Mutating an antibody Fv against an AraC/XylS-type helix-turn-helix protein

The target was an HTH araC/xylS-type domain-containing protein from Acetobacter, and the sequence used may be just one domain of it. The site was a largely helical surface, rich in aromatic and small hydrophobic side chains, together with the target's C-terminal end. All structures, and all verdicts on whether binding rose or fell, were computed rather than measured.

Target sequence: MLRHAGMSERSFRRHFHGETGMTWQDWIAQARLFHAANLLAEGQRVTDVAADVGYASLSAFAKAFTNLMGISPVRFRDL

Starting antibody Fv: VH: QVQLQQSGPELVRPGVSVKISCKGSGYTRNLRDAHWVKQSHAESLEWIGVIDLGDGETNYNQKFKDKATMTVDISSSTAYLELARLTSEDSAIYYCARSLGSNFPFSYWGQGTLVTVSS VL: DIVMTQTPKFLLVSAGDKVTITCKASQSIGFFLTWYQQKPGQSPKLLIYYVSYRAAGVPDRFTGSGYGTDFTFTISTVQAEDLAVYFCQQTNSYPYTFGGGTKVEIK

Structure prediction before any mutation:
Amino acid sequence: MLRHAGMSERSFRRHFHGETGMTWQDWIAQARLFHAANLLAEGQRVTDVAADVGYASLSAFAKAFTNLMGISPVRFRDL
Amino acid sequence: QVQLQQSGPELVRPGVSVKISCKGSGYTRNLRDAHWVKQSHAESLEWIGVIDLGDGETNYNQKFKDKATMTVDISSSTAYLELARLTSEDSAIYYCARSLGSNFPFSYWGQGTLVTVSS
Amino acid sequence: DIVMTQTPKFLLVSAGDKVTITCKASQSIGFFLTWYQQKPGQSPKLLIYYVSYRAAGVPDRFTGSGYGTDFTFTISTVQAEDLAVYFCQQTNSYPYTFGGGTKVEIK
């Protein structure tokens, strides 16, 4: 999780939004999907990666990942 | 196991060109971006540019645009860096590195190629 | 170009000491901040990406924090094998740029 020293999570979320034009939650979600891509490239199981980056369902993970990366998690890992 | 193997060291006179290679092996298809990095001193890393191993598309650091030419042999997963009209300022270790795409870290690095330009 | 200012340039420490390295970007780079380790005679090695995620096999003593423009890399209890030059890098926008490096030596 990204943190700014000396700020509470709530205060950090407000500050972050004002500086970037994206919500703090949007940045967290994007960073998690970039991280997921790195884990898949290492050969980790798609189901394990989805759970590790905070998705409750594999289908939600696959949809979000495909939107960002342009291909499915399974295909990305197996390239 | 991903490995990046670079061509051997070059000792050349000023004014010539050199072409160094970086061949990927293992599971490198999702590692589409090949980067070149110049190390002039132990504490000096400079990004030269990136080439997409899928389609050959390039983005150069403007500083190196007239010095460096990046090409790729897609079928062999090999990236090339050509350095033109060498001077002593081009003496450095040149690394290739691979990433998954734009904004991704450089996950794998070649062993480096020492280029020495003798005066 | 985004200038990455890395401090300090040099640290001489004893085994077991805490090492702290700072990297400041001349403009916001979001979370696109990476730390590399380069041991003598070796290529750079990915340690931490996107500020705080450790690469596979990287020990827990290596941590990162920050956002936007101000980033910190820490070795909680430095070991003899941590002798290296450490670099930050931004991959937010082209040209990608590196910090000037921090040489860490162990007494």

Residues are numbered sequentially along each chain. Antibody residues are marked heavy-chain or light-chain, and the partners named for them belong to the target.

In the starting model, the light chain lay against target Trp27, Gln30, Ala31, Phe34 and His35. Heavy-chain CDR-H3 covered Phe34, Ala37, Asn38 and Ala41, while CDR-H1 reached Phe76 and the terminal Leu79. Each variant was built on the running best, initially this design, and compared with it.

With light-chain Y50V in place, the binder was predicted to outbind the running best. The CDR-L2 tyrosine had rested against Phe34, whereas the valine settled against Ala31. Several other antibody side chains already surrounded Phe34, so a compact hydrophobic group may have fitted this spot more easily than another ring. The mutation was carried forward.

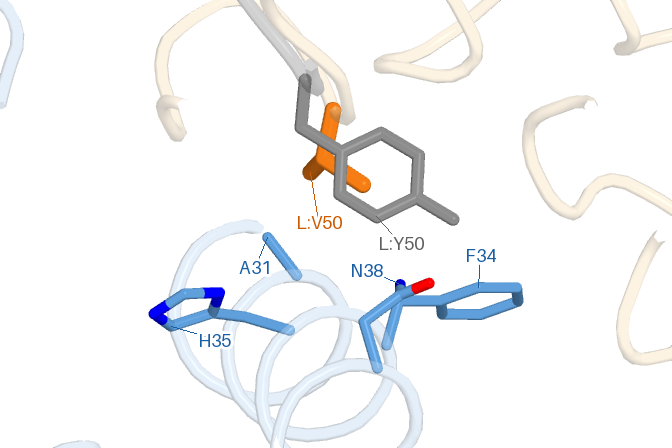
Light-chain Y50V near target Ala31, Phe34, His35 and Asn38, with the old side chain gray, the new one orange and target residues blue. These views use one predicted model apiece and draw its polar contacts as dashes; some don't hold up in repeat predictions, and the text doesn't count them.

With heavy-chain R29I + L100I and light-chain Y49T + V51Y, the target was predicted to be engaged far worse than by the running best. No reliable bound arrangement emerged. Heavy-chain Leu100 had nestled among Ala37, Asn38, Ala41 and Phe76, and light-chain Tyr49 had hydrogen-bonded to His35, a reach threonine probably lacks. The other mutations altered residues touching Leu79 and Trp27, so no single cause could be assigned.

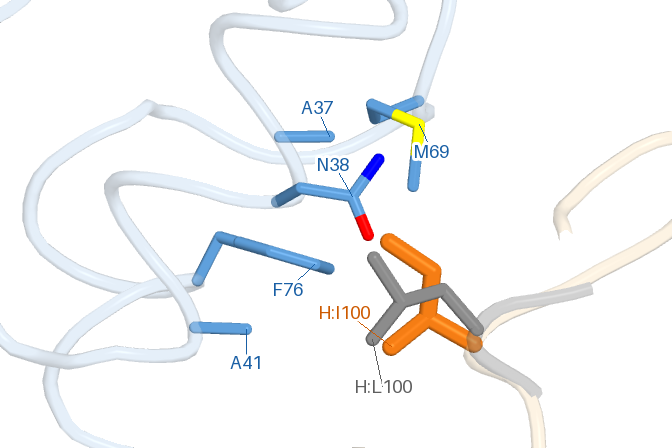
Heavy-chain L100I, overlaid on the earlier pose, with target Ala37, Asn38, Ala41 and Phe76.

With heavy-chain N30E and light-chain F32P + Y49H, predicted binding weakened sharply. The complex could not be modelled with confidence. Heavy-chain Asn30 had hydrogen-bonded to the backbone of Phe76, and glutamate cannot donate such a bond. The light-chain mutations also removed a ring from Phe34 and shortened the partner of His35, so any of the three could have contributed.

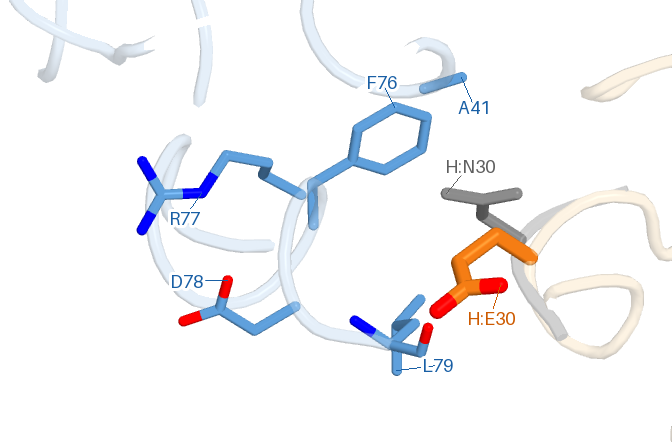
Heavy-chain N30E, overlaid on the earlier pose, with target Ala41, Phe76, Arg77 and Leu79.

Heavy-chain N30T + S102P + N103G with light-chain V50Y gave a far worse predicted binder. Its placement on the target was uncertain. The variant undid the earlier valine gain, replaced the asparagine bonded to the Phe76 backbone, and stripped away heavy-chain Asn103, which had leaned on Phe34. Adjacent proline and glycine might also have reshaped CDR-H3.

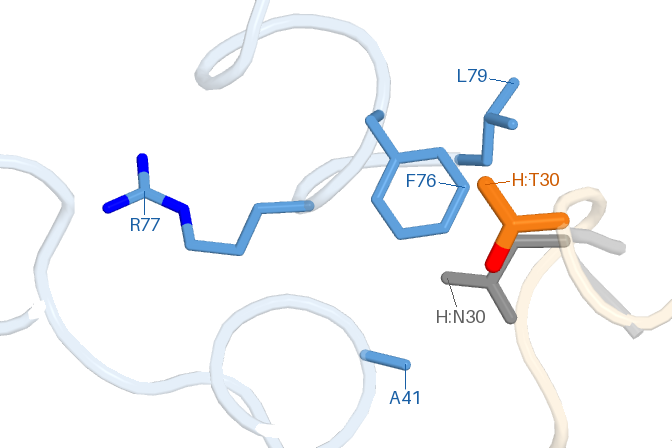
Heavy-chain N30T, overlaid on the earlier pose, with target Ala41, Phe76, Arg77 and Leu79.

If tested, heavy-chain N30W with light-chain F31K + Y53H would be expected to come out far behind the running best. No dependable complex was found. Light-chain Phe31 in CDR-L1 had sat among Trp27, Gln30, Ala31 and Phe34, a largely nonpolar patch that seems ill suited to lysine's charge. The bulky tryptophan near Phe76 and the smaller ring beside His35 were also possible causes.

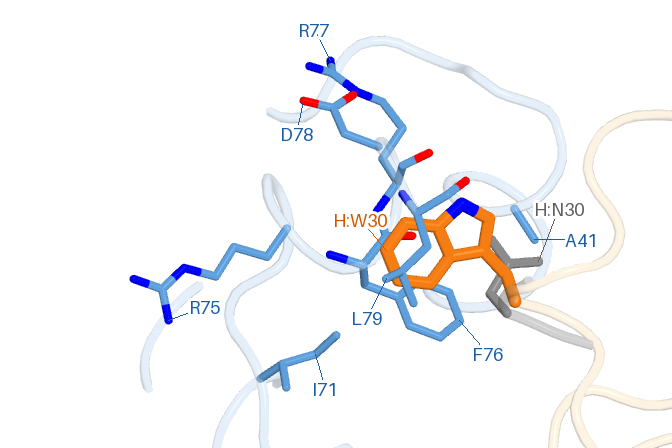
Heavy-chain N30W, overlaid on the earlier pose, with target Ala41, Phe76, Arg77 and Leu79.

Light-chain F32L + Y49D + A56G strongly disfavored binding in the prediction. The antibody had no well-defined position on the target. Light-chain Phe32 had met Phe34 ring to ring, and the framework residue Tyr49 had covered His35 and Asn38; leucine and aspartate offer less surface for those jobs. Light-chain Ala56 had only grazed Glu42, making it a less likely cause.

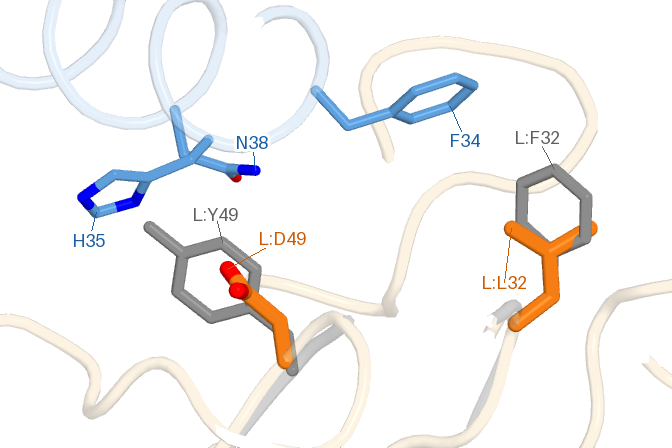
Light-chain Y49D + F32L, overlaid on the earlier pose, with target Phe34, His35 and Asn38.

With heavy-chain N30T + A34M + N103D and light-chain V50Y in place, the modelled binder fell far short of the running best. It could not be placed reliably. Aspartate put a charge where heavy-chain Asn103 had touched the ring of Phe34, while N30T and V50Y again changed the partners of Phe76 and Ala31. Heavy-chain Ala34 had no consistent target contact, so methionine there may have acted on the antibody's own structure.

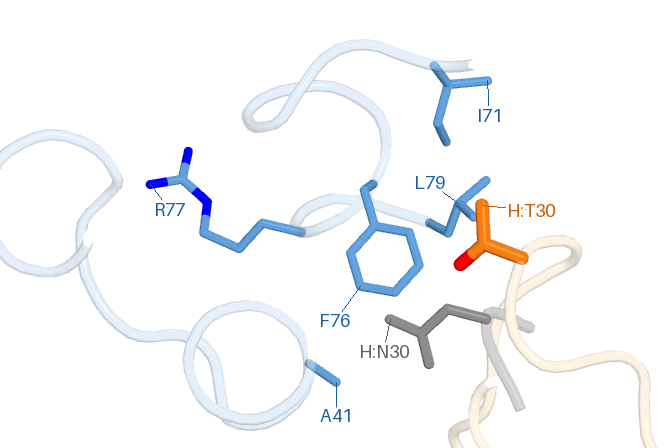
Heavy-chain N30T, overlaid on the earlier pose, with target Ala41, Phe76, Arg77 and Leu79.

With heavy-chain R29Y, the target was predicted to be engaged worse than by the running best. Both arginine and tyrosine lay against Leu79, so the contacts did not explain the decline. One untested possibility is that arginine's positive charge suited the target's C-terminal end.

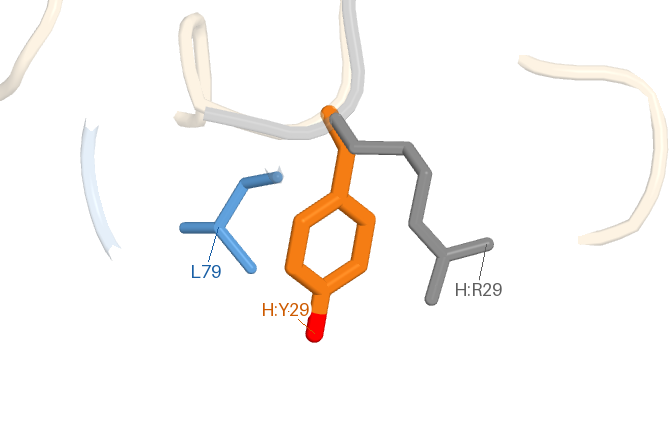
Heavy-chain R29Y beside target Leu79.

With heavy-chain L100E + S107N and light-chain Y53F, computed binding dropped steeply. No convincing complex formed. Glutamate brought a short charged side chain to the mostly hydrophobic surface of Ala37, Ala41 and Phe76, a plausible mismatch. The other mutations looked milder, since heavy-chain Ser107 had only brushed Asn38 and phenylalanine retained a ring for His35, but neither was tested separately.

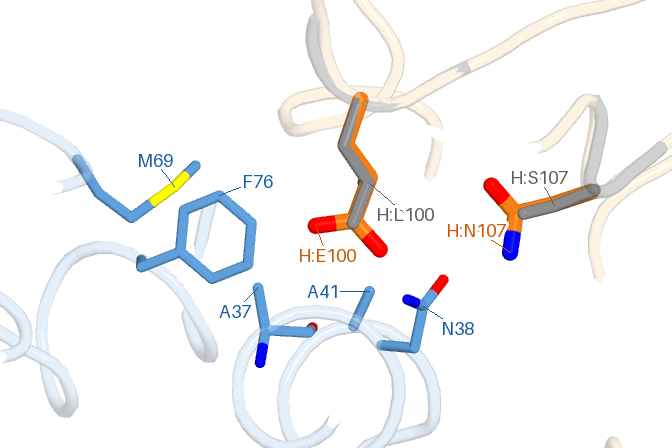
Heavy-chain L100E + S107N, overlaid on the earlier pose, with target Ala37, Asn38, Ala41 and Phe76.

Heavy-chain N30T alone gave a worse predicted binder. Asparagine had touched Ala41, Phe76 and Leu79 and bonded to the Phe76 backbone, whereas threonine kept only Leu79. Its hydroxyl probably sat too close to the antibody's main chain to reach further. The complex still formed in the model, suggesting that N30T did not by itself account for the larger losses in the variants that included it.

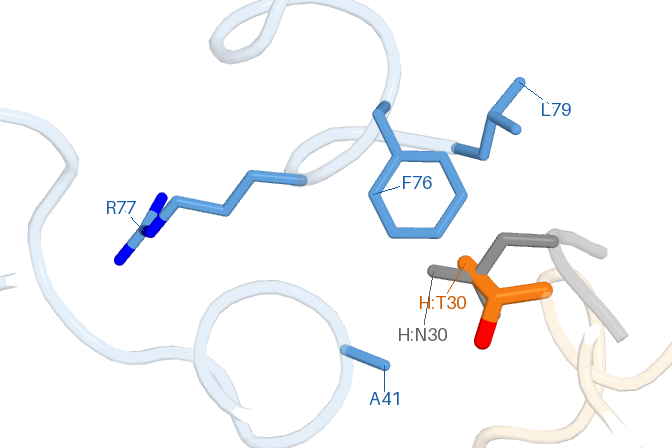
Heavy-chain N30T near target Ala41, Phe76, Arg77 and Leu79.

If tested, light-chain F31I + Y49N + A56Y would be expected to finish well behind the running best. The prediction settled on no trustworthy arrangement. Two rings were removed together, one from the Trp27 and Phe34 patch and one from His35 and Asn38, while bulk was added near Glu42. Isoleucine preserves hydrophobicity and asparagine can hydrogen-bond, but neither offers a broad flat face.

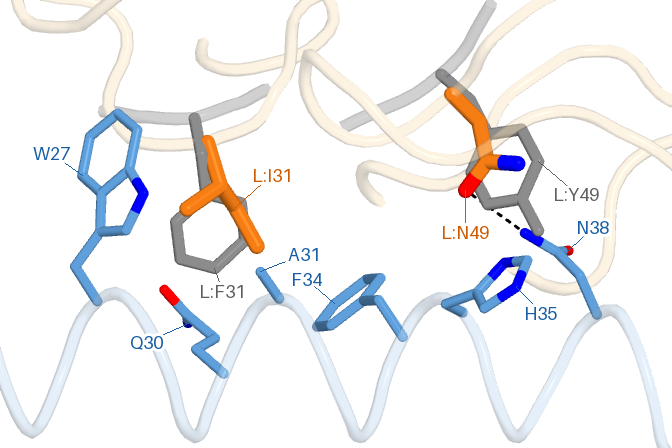
Light-chain F31I + Y49N with target Trp27, Gln30, Ala31, Phe34, His35 and Asn38.

Light-chain F31R strongly disfavored predicted binding. This mutation alone left the complex without a reliable structure. Phenylalanine had spanned Trp27, Gln30, Ala31 and Phe34. Although arginine can stack on aromatic rings, burying its charge here was probably too costly, which also made the earlier F31K a stronger suspect.

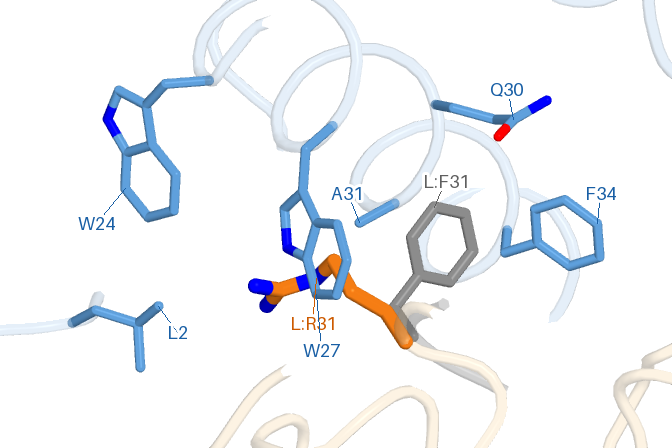
Light-chain F31R, overlaid on the earlier pose, with target Trp27, Gln30, Ala31 and Phe34.

With heavy-chain F104I and light-chain F31Y + S52G + A56D in place, the binder was predicted to underperform the running best by a wide margin. Its bound position was unresolved. Heavy-chain Phe104 had bridged Phe34, Ala37 and Met69, which isoleucine may be too short to do. F31Y added a hydroxyl to the nonpolar patch, and A56D put an acid near Glu42. Light-chain Ser52 had made no lasting contact. The effects could not be separated.

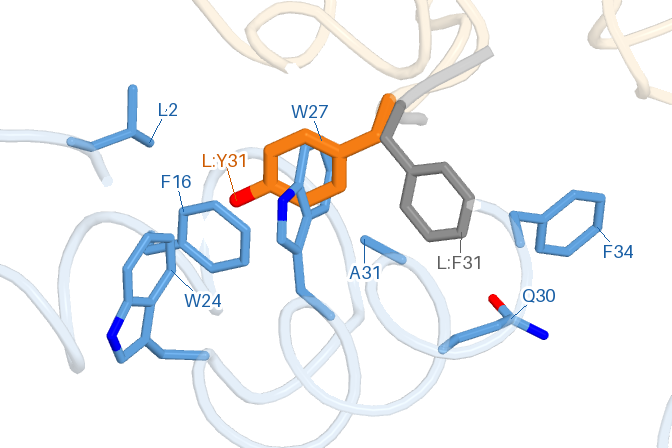
Light-chain F31Y, overlaid on the earlier pose, with target Trp27, Gln30, Ala31 and Phe34.

With heavy-chain N30K + S102P and light-chain S28L, the target was predicted to be engaged better than by the running best. Lysine kept asparagine's contacts with Ala41, Phe76 and Leu79, added Arg77, and exchanged the Phe76 backbone bond for bonds to the backbone of Arg77 and Leu79. A long side chain with a donor at its tip seems well suited to these backbone oxygens. Light-chain Leu28 reached Glu19, where serine had had no steady partner, and heavy-chain Pro102, like the serine before it, only skimmed Phe34. All three were carried forward, with the credit undivided.

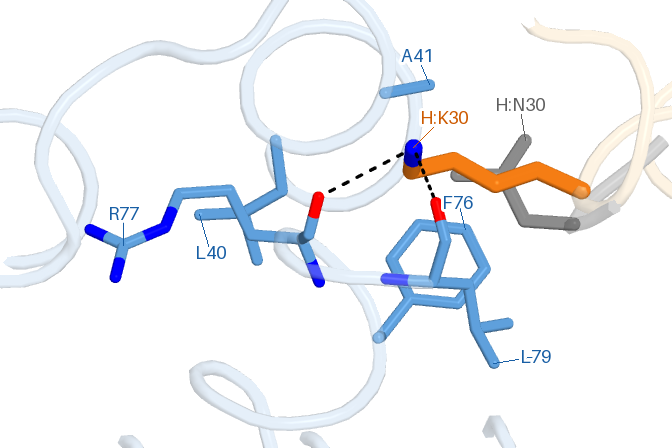
Heavy-chain N30K near target Ala41, Phe76, Arg77 and Leu79.

With heavy-chain R29D + F104L + P105L and light-chain Y49F, predicted binding weakened greatly. No credible complex was obtained. The variant reversed the charge beside Leu79, removed the ring bridging Phe34, Ala37 and Met69, and deleted the hydroxyl available to bond with His35. Heavy-chain Pro105 had scarcely met Asn38 but may have held CDR-H3 in shape. Any of these losses could have mattered.

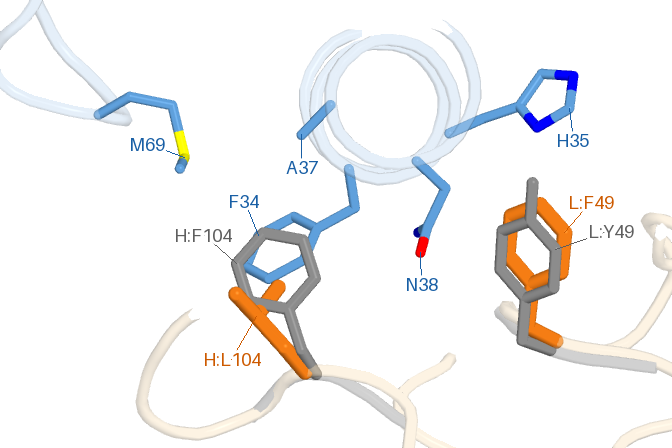
Heavy-chain F104L + Y49F of the light-chain, overlaid on the earlier pose, with target Phe34, His35, Ala37, Asn38 and Met69.

Heavy-chain S99D + L100Y + S107R with light-chain G30N gave a better predicted binder. Heavy-chain Tyr100 kept leucine's contact with Ala41 and hydrogen-bonded to Glu42, leaving Ala37, Asn38 and Phe76 to heavy-chain Phe104, which now touched the latter two as well. Heavy-chain Arg107 turned serine's glancing contact with Asn38 into a hydrogen bond and formed a salt bridge with Glu42. Light-chain Asn30 bonded to Trp27, which glycine had hardly reached.

Heavy-chain position 99 still had no steady target contact, and heavy-chain Lys30 traded its packing against Ala41, Phe76 and Arg77 for a bond to the Ala41 backbone. The new polar pairings plausibly drove the gain, though none was isolated. All four mutations were carried forward.

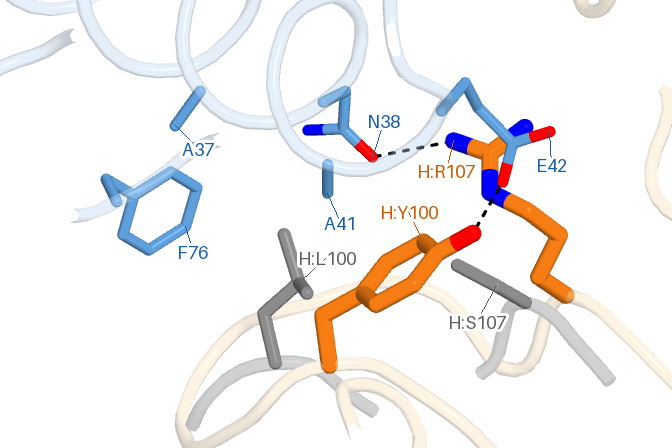
Heavy-chain L100Y + S107R near target Ala37, Asn38, Ala41, Glu42 and Phe76.

If tested, light-chain F31L would be expected to come out behind the running best. Leucine still touched Trp27, Gln30 and Ala31 but no longer reached Phe34. Light-chain Tyr53 gained a contact with Ala31, while light-chain Asn30 lost its bond to Trp27. Leucine preserved the modelled complex where arginine had not, suggesting that this patch needed hydrophobicity first and the span of a ring as well.

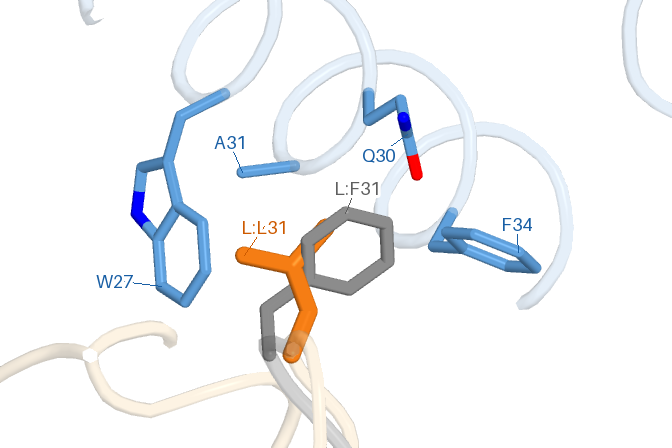
Light-chain F31L near target Trp27, Gln30, Ala31 and Phe34.

The overall best design carried heavy-chain N30K + S99D + L100Y + S102P + S107R and light-chain S28L + G30N + Y50V. It was predicted to bind far better than the start, with a confidently modelled interface.

Final antibody Fv: VH: QVQLQQSGPELVRPGVSVKISCKGSGYTRKLRDAHWVKQSHAESLEWIGVIDLGDGETNYNQKFKDKATMTVDISSSTAYLELARLTSEDSAIYYCARDYGPNFPFRYWGQGTLVTVSS VL: DIVMTQTPKFLLVSAGDKVTITCKASQLINFFLTWYQQKPGQSPKLLIYVVSYRAAGVPDRFTGSGYGTDFTFTISTVQAEDLAVYFCQQTNSYPYTFGGGTKVEIK

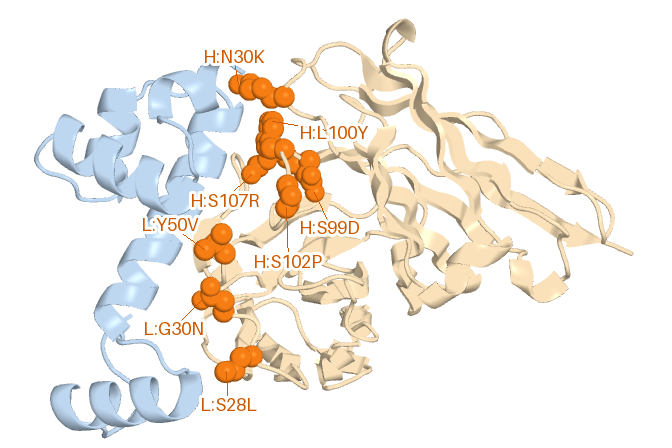
The whole final complex, with the target pale blue, the antibody pale orange and side chains differing from the start as orange spheres.

The predictions favored a hydrophobic center around target Trp27, Ala31 and Phe34, with phenylalanine at light-chain 31 and a compact valine at light-chain 50. The best design also kept light-chain Phe32 against Phe34, light-chain Tyr49 and Tyr53 against His35, and heavy-chain Phe104 across Ala37, Asn38, Met69 and Phe76. These rings were only ever replaced alongside other mutations, so their individual importance was less certain. Light-chain Tyr67, which covered Phe12, Phe16 and Trp27 and bonded to His15, was never varied.

Around that center, the predictions favored hydrogen-bond donors with enough reach: heavy-chain Lys30 for the backbone of Ala41 and Arg77, and heavy-chain Tyr100 and Arg107, joined by the unchanged Tyr108, for Glu42. Light-chain Asn30 supplied a polar partner for Trp27. These new residues all arrived in groups. The clearest things to avoid, each predicted to weaken binding on its own, were arginine or the smaller leucine at light-chain 31, a short threonine at heavy-chain 30, and tyrosine in place of heavy-chain Arg29.